A binder for this site on the plasmid stabilization protein from Arcicella has a chemical problem to solve: it must cover greasy side chains on a set of strands and a neighboring helix while accommodating the polar backbone of the surrounding loops. Every structure here is predicted, and every verdict on binding comes from computation on those structures, not from measurement.

Target sequence, possibly a single domain: MERILKNIELERAAEIAYDSLKESSRNEIENSLKSVLKNNNQQNIELLPVAGDPKEYYIMNVGIYKVIFEREPDMLHVHAILSGSFGR

Starting minibinder, 89 residues: MSLEEEYEEIVKKVKELIEELRKKYPDDEHIKSYEEALDKNKGDIAGYIFELFQFIRYLERSDDEEIKEIAKQLEDAFIALVKINMAEQ

Modelled complex:
């Protein structure tokens, strides 16, 4: 078990989705999130703006999944994991 | 109950909560804009979920406890929709 999971918090919706995934998909998402924590440059991440909110939310594409997360200095808060073709 | 029926019930609940917001805050243009975006995405569950996420984050910035309470109920709807999205996968 990697220590990096203590710096990645899954909100309730994300936890439910994550637990429903097969192992290979969980590993792929986990590795992508760990890469974000290391500040690696990722081309698969987009800003998700909220009206009047200075806080930044992100969408990251991992295979067929879209991962919505919020970044803090030493923590990622994952709000959702979705599947399907989505134009954003 | 089928997943489609569950989806329709949740969307109905979201509409009821938005109507409540509009009655109490009729001049809030962002509430109206998010309502329009949600309506536009009713045929696309993933798009609907993205708009609902943004709407909830907007509402949570309010100092108004009535808005915050409605945002909590919308969060429950958001969780239920994510479950449906993953189950339909």
């Amino acid at each position: 078990m990697e220590r990096i999971l203590k710096n990645i918090e899954l909100e309730r919706a994300a936890e439910i989705a994550y637990d429903s995934l097969k192992e290979s998909s969980r590993n792929e998402i986990e590795n992508s999130l760990k890469s974000v924590l290391k500040n690696n440059n990722q081309q698969n991440i987009e800003l998700l703006p909220v009206a009047g909110d200075p806080k930044e939310y992100y969408i990251m594409n991992v295979g067929i999944y879209k991962v919505i997360f919020e970044r803090e200095p030493d923590m990622l808060h994952v709000h959702a994991i979705l599947s399907g073709s989505f134009g954003r | 109950m089928s997943l489609e029926e569950e989806y329709e019930e949740i969307v109905k609940k979201v509409k009821e909560l938005i109507e409540e917001l509009r009655k109490k805050y009729p001049d809030d243009e962002h509430i109206k804009s998010y309502e329009e975006a949600l309506d536009k995405n009713k045929g696309d569950i993933a798009g609907y979920i993205f708009e609902l996420f943004q709407f909830i984050r907007y509402l949570e910035r309010s100092d108004d406890e009535e808005i915050k309470e409605i945002a909590k109920q919308l969060e429950d709807a958001f969780i239920a929709l994510v479950k449906i999205n993953m189950a339909e996968q």

Mutations are always in the binder. Each variant is built on and compared with the running best, initially the starting design.

Binder F53, in helix 3, rests on target L48, Y57, I68 and H79. Does F53→R make this a weaker binder in the prediction?

Result: Yes, far weaker. No reliable bound arrangement emerges, probably because this largely hydrophobic patch is a poor home for a charge.

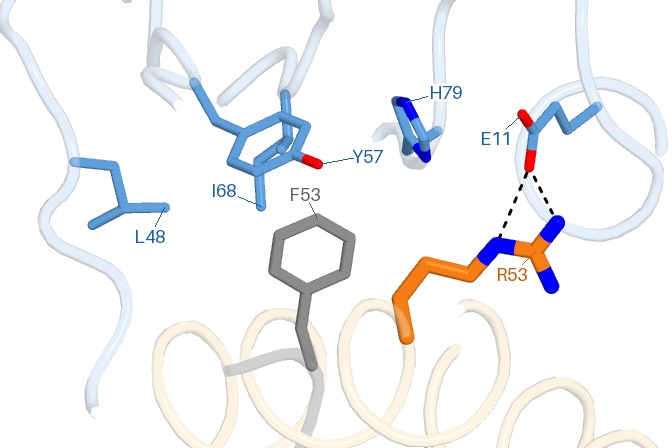
F53→R near target L48, Y57, I68 and H79, with the old side chain gray, the new one orange and target residues blue. In every panel, a dashed line is a polar contact in that particular model; the discussion ignores those that don't recur across predictions.

Binder loop residue D44 grazes target F86; in helix 3, E51 has no lasting contact and R57 lies against target V50 and Y57. In your opinion, does D44→V + E51→Q + R57→F push predicted affinity up or down?

Result: Down, sharply. V44 meets target F86 and G87, Q51 stays uninvolved, and F57 touches target V50 and H79. Other binder residues lose target L48 and A51, suggesting a disturbed fit, though no single mutation can be blamed.

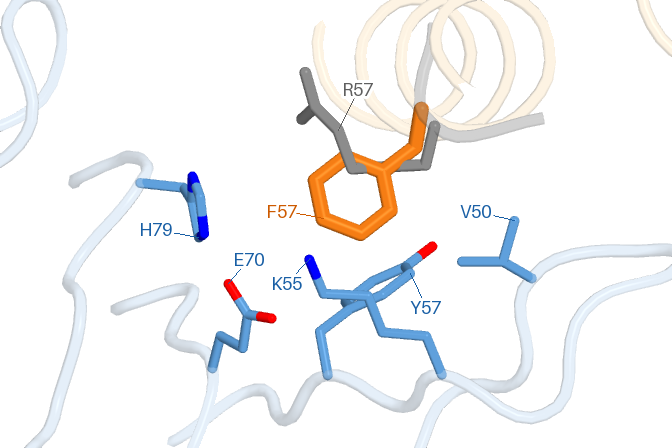
R57→F beside target V50, Y57 and H79.

Binder Y34, in helix 2, touches target A51 and hydrogen-bonds to its backbone, E51 is uninvolved, and Q54 in helix 3 contacts target L48 and V50. Does Y34→E + E51→K + Q54→N reduce modelled affinity?

Result: Yes, it seems to decrease. Neither E34 nor K51 holds the target, while N54 keeps target V50 and bonds to the P49 backbone. Losing the tyrosine's grip may matter, but that mutation is not isolated.

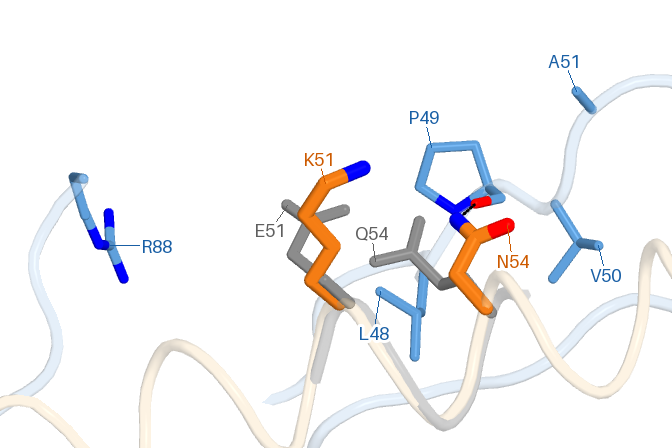
Q54→N and E51→K near target L48, P49, V50 and R88.

Binder F53 still sits on target L48, Y57, I68 and H79. Is the F53→W variant expected to bind more weakly?

Result: No, more strongly, and it becomes the running best. W53 trades target L48 for V50, keeps the rest and hydrogen-bonds to H79. The indole's broad face and NH donor plausibly suit a greasy patch with a histidine in it.

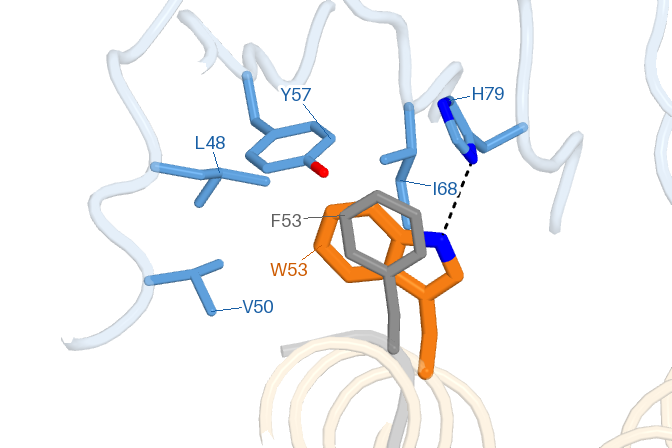
F53→W among target L48, V50, Y57, I68 and H79.

Binder V82, in helix 4, leans on A13 of the target helix. Which way would you expect V82→T to move computed affinity?

Result: Up, so T82 is carried forward. The similarly shaped threonine keeps target A13, and binder F78 regains a contact with target A80. Helix 4 may settle better, though the contacts show no role for the hydroxyl.

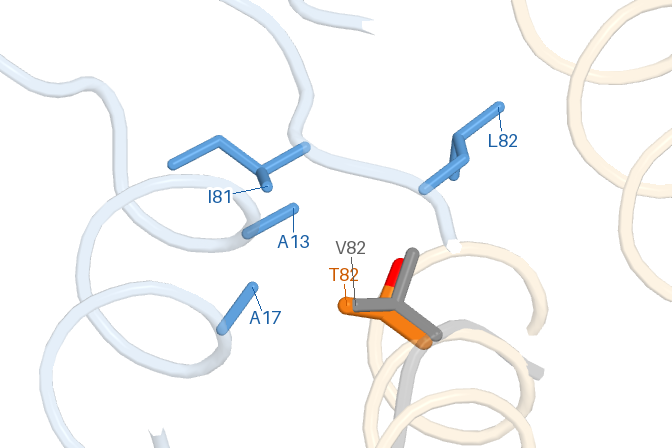
V82→T near target A13, A17 and L82.

Binder I49, in helix 3, nestles against target L82. Does I49→K lower predicted affinity?

Result: Yes, it appears to fall. Lysine still reaches L82, but binder N85 and M86 lose packing against the target's L82–S83 stretch. Despite gains elsewhere, a charge beside this leucine probably unsettles helix 4's fit.

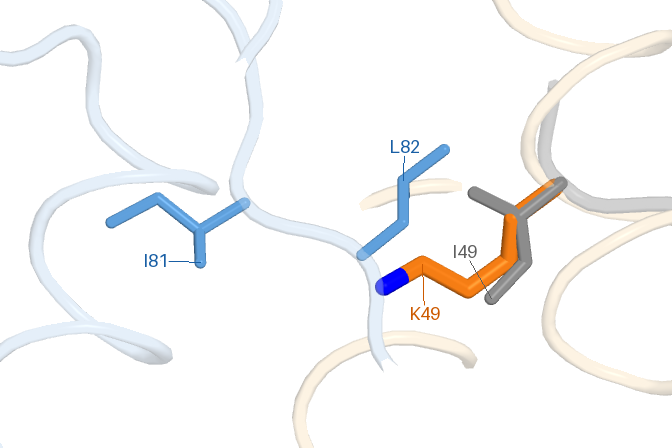
I49→K beside target I81 and L82.

Binder F50, in helix 3, covers target L48, I59, I68 and F86. Does F50→Y weaken the modelled binding?

Result: No, it is essentially unchanged, and F50 stays. Tyrosine keeps the same partners, so the hydroxyl appears tolerated without adding anything.

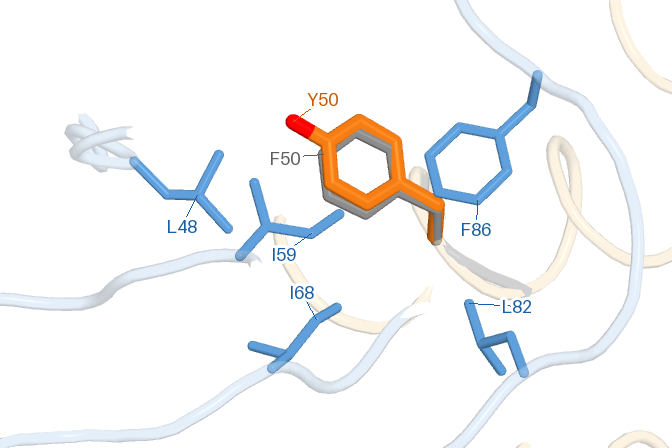
F50→Y among target L48, I59, I68 and F86.

Binder H30, in helix 2, only brushes target A51. Would you say H30→N pushes predicted affinity up or down?

Result: Neither direction, it seems. Asparagine brushes A51 just as lightly, so little is apparently at stake in this swap.

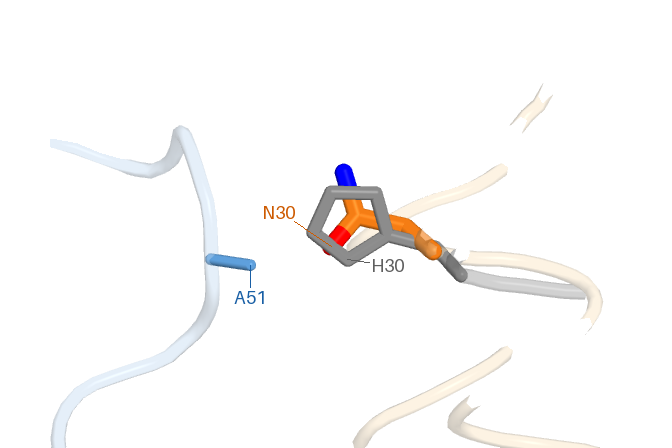
H30→N near target A51.

In binder helix 3, A46 touches target F86, R57 lies on target V50 and Y57, and R61 contacts target G52 and D53, bonding to the G52 backbone. Does A46→F + R57→N + R61→S reduce computed affinity?

Result: Yes, it drops steeply. F46 adds target K66 and L82, while N57 and S61 hardly reach the target. Crowding at 46 and lost reach from the arginines could both contribute.

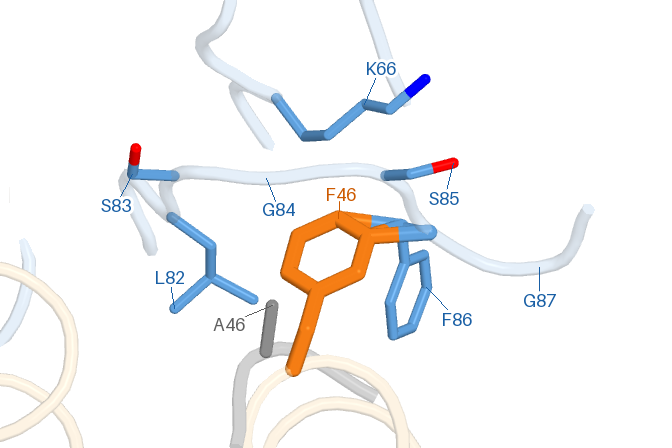
A46→F near target K66, L82 and F86.

Binder Y58, in helix 3, skims target A51. Does Y58→W give a weaker binder in the model?

Result: No, binding is about the same, and Y58 stays. The larger ring sits more fully on A51, but an alanine presumably offers little surface to bury.

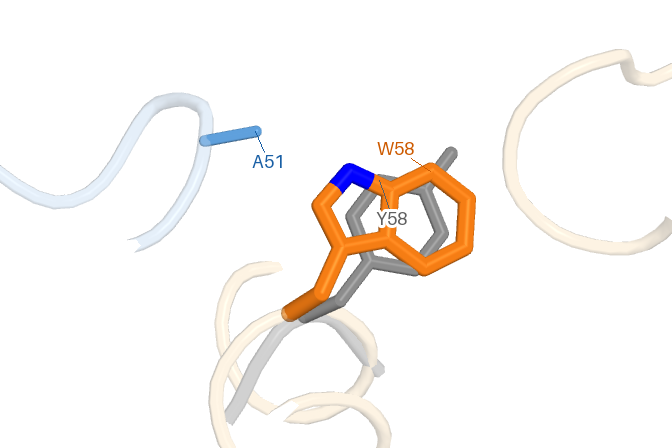
Y58→W beside target A51.

Binder F50 covers target L48, I59, I68 and F86, R61 holds target G52 and D53, and F78 in helix 4 rests on target A13 and A80. What is your guess for predicted affinity with F50→Y + R61→G + F78→L, up or down?

Result: Neither, apparently. Y50 keeps its partners, G61 lets go and L78 only grazes target A13. Binder H30, Y58 and I79 gain contacts that may compensate, and the arginine's backbone bond looks dispensable here.

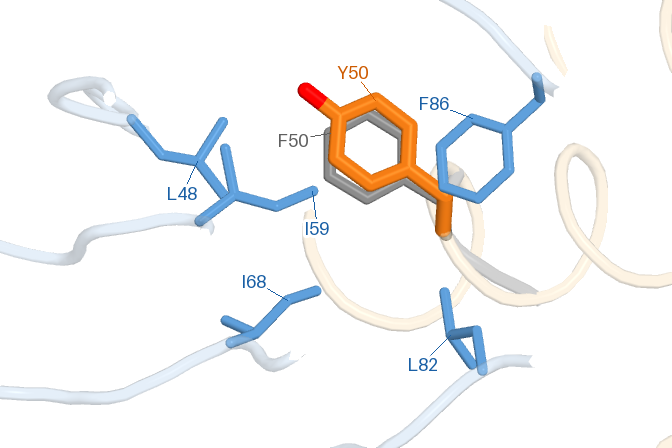
F50→Y with target L48, I59, I68, L82 and F86.

Binder F50 again lies across target L48, I59, I68 and F86. Does F50→L reduce the expected affinity?

Result: No, it seems steady, and F50 is retained. Leucine keeps all but target F86, which binder I45 picks up. Hydrophobic cover, more than aromaticity, is probably what this position needs.

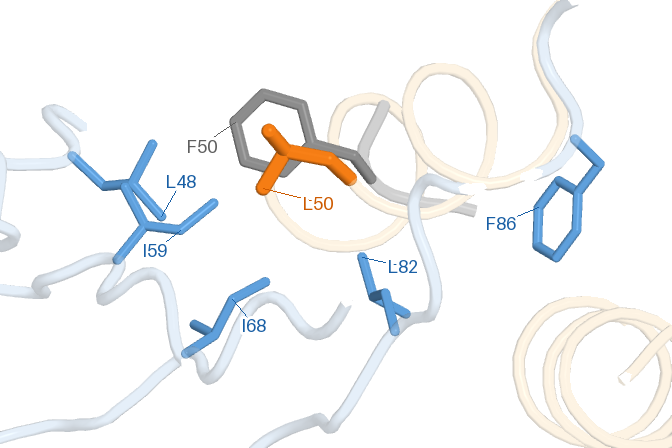
F50→L among target L48, I59, I68 and F86.

Binder A46 touches target F86, neighboring G47 barely does, and F78 lies on target A13 and A80. Is A46→L + G47→R + F78→D predicted to make a weaker binder?

Result: Yes, much weaker. L46 extends to target K66, L82, G84 and S85, R47 lies on F86, and D78 scarcely meets A13. Bulk against the target loop or a charge facing alanines could be responsible.

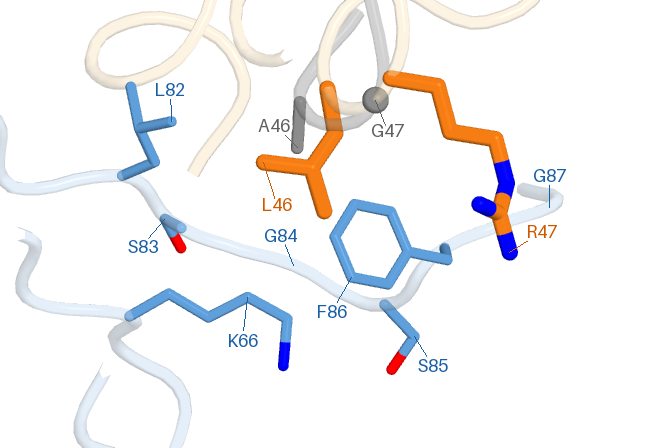
A46→L and G47→R near target K66, L82, G84, S85 and F86.

The binder's terminal Q89 hydrogen-bonds to target S83. Do you think Q89→V sends modelled affinity up or down?

Result: Neither way, it seems, and Q89 stays. Valine loses the bond and only skims target I64, Y65 and S83. A bond from a chain end, likely mobile, may be worth little.

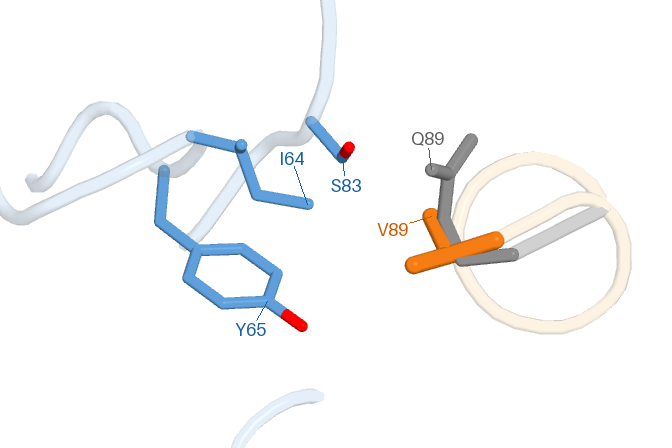
Q89→V near target I64, Y65 and S83.

Binder H30 brushes target A51, D44 brushes target S85 and F86, and R61 holds target G52 and D53, with a bond to the G52 backbone. Does H30→Q + D44→N + R61→N reduce predicted affinity?

Result: No, it seems to increase, making this the running best. Q30 settles on target A51, N44 bonds to the target's S85 backbone, and N61 keeps both neighbors while bonding to D53. Neutral amides plausibly suit these polar loops, though the credit belongs to the group.

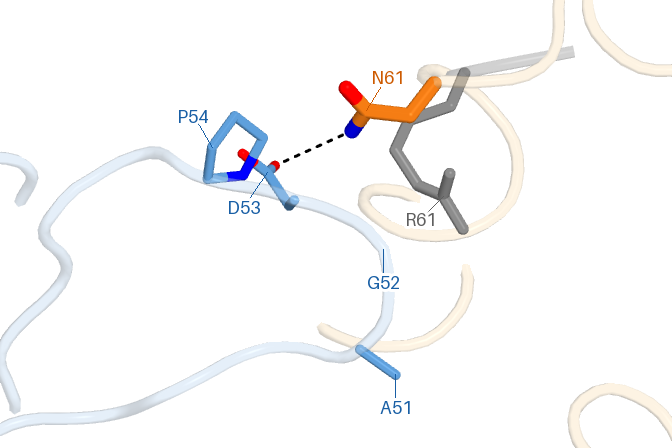
R61→N beside target G52, D53 and P54.

Binder W53 now spans target L48, V50, Y57, I68 and H79. Does the reversal W53→F weaken computed binding?

Result: No, it is about unchanged, and W53 stays. Phenylalanine keeps target Y57, I68 and H79. Tryptophan's earlier advantage may depend on its surroundings, as its bond to H79 is already absent in the running best.

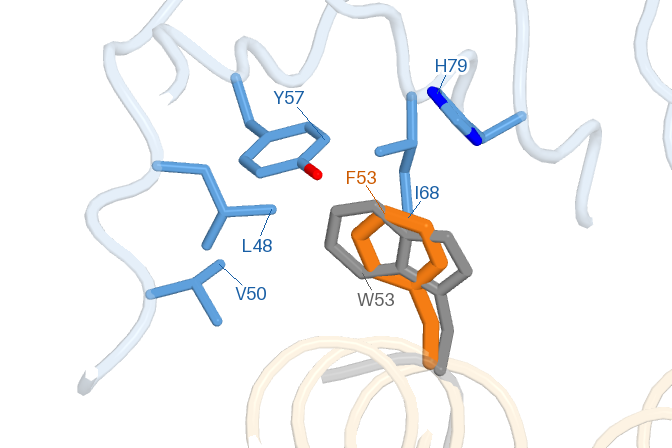
W53→F among target L48, V50, Y57, I68 and H79.

With binder W53 on that same patch, would you expect W53→D to push predicted affinity up or down?

Result: Down, by a wide margin. Aspartate only grazes target H79, and a new salt bridge from binder R57 to target E11 does not make up the loss. As with arginine, a charge seems a poor substitute for a ring here.

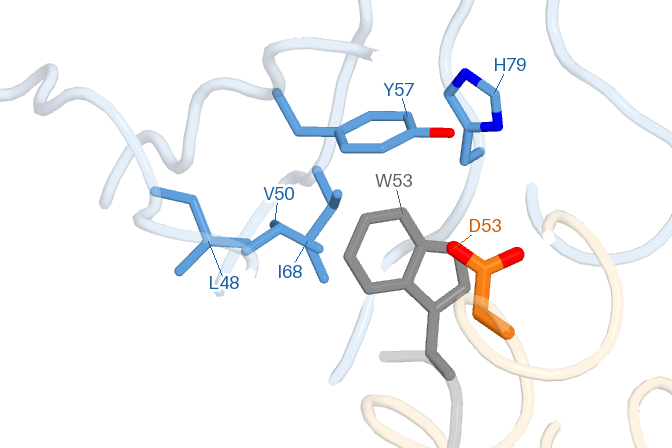
W53→D near target L48, V50, Y57, I68 and H79.

Binder F78 rests on target A13 and A80. Does F78→L alone lower modelled affinity?

Result: No, it appears to hold, and F78 stays. Leucine keeps only A13, while binder T82 reaches target A17 and M86 reaches target S20. A smaller hydrophobic side chain apparently suffices.

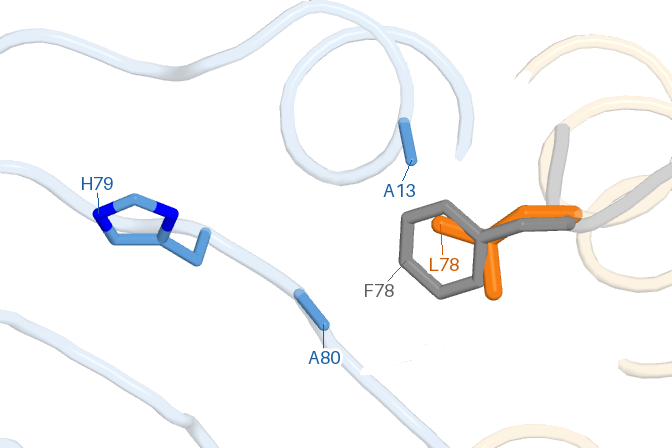
F78→L near target A13, H79 and A80.

Binder A46 sits against target G84 and F86. Does A46→I make this a weaker binder in the prediction?

Result: Yes, weaker. I46 touches target L82, S83 and G84 but loses F86. Binder N44 loses its bond to target S85, and F50 loses target R88. Bulk probably displaces this loop, which fits the losses in both combinations that enlarge position 46.

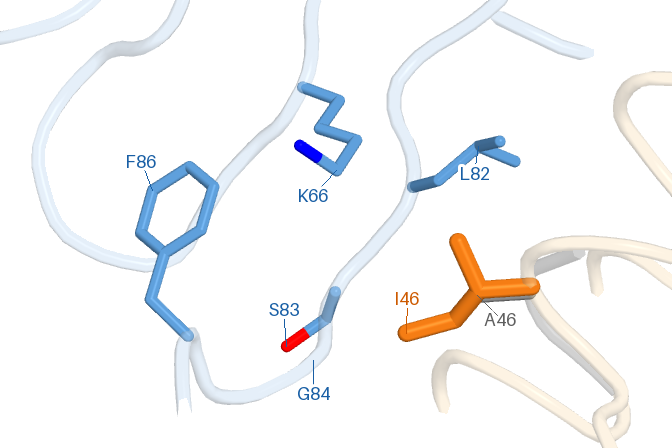
A46→I near target L82, S83, G84 and F86.

The best design overall carries H30→Q + D44→N + F53→W + R61→N + V82→T. It is predicted to bind far better than the start, with a confidently modelled interface.

Final sequence: MSLEEEYEEIVKKVKELIEELRKKYPDDEQIKSYEEALDKNKGNIAGYIFELWQFIRYLENSDDEEIKEIAKQLEDAFIALTKINMAEQ

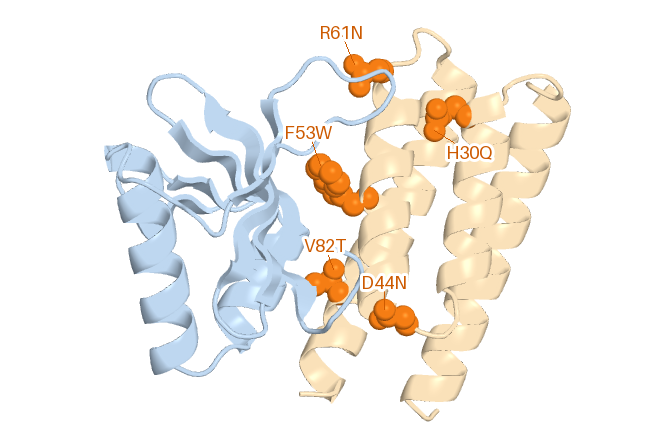
The final complex, with the target pale blue, the binder pale orange and side chains that differ from the start as orange spheres.

The predictions favor a hydrophobic center on binder helix 3. Position 53 wants an aromatic ring, tryptophan or phenylalanine, over target Y57, I68 and H79. Position 50 covers target L48, I59 and I68 about equally well with phenylalanine, tyrosine or leucine. Isoleucine suits 49, against target L82, and a small alanine suits 46, beside the target's G84–F86 loop. On helix 4, the models accept phenylalanine or leucine at 78 and prefer threonine to valine at 82, both facing target A13.

Around the rim, they favor amides at binder 30, 44 and 61 as a set. Binder Y34, Q54 and R57 are reasonable to keep, though they are changed only in combinations, while the swaps at 58 and 89 make little difference. The predictions argue against charge at 49 or 53 and bulk at 46, even where a larger side chain touches more of the target.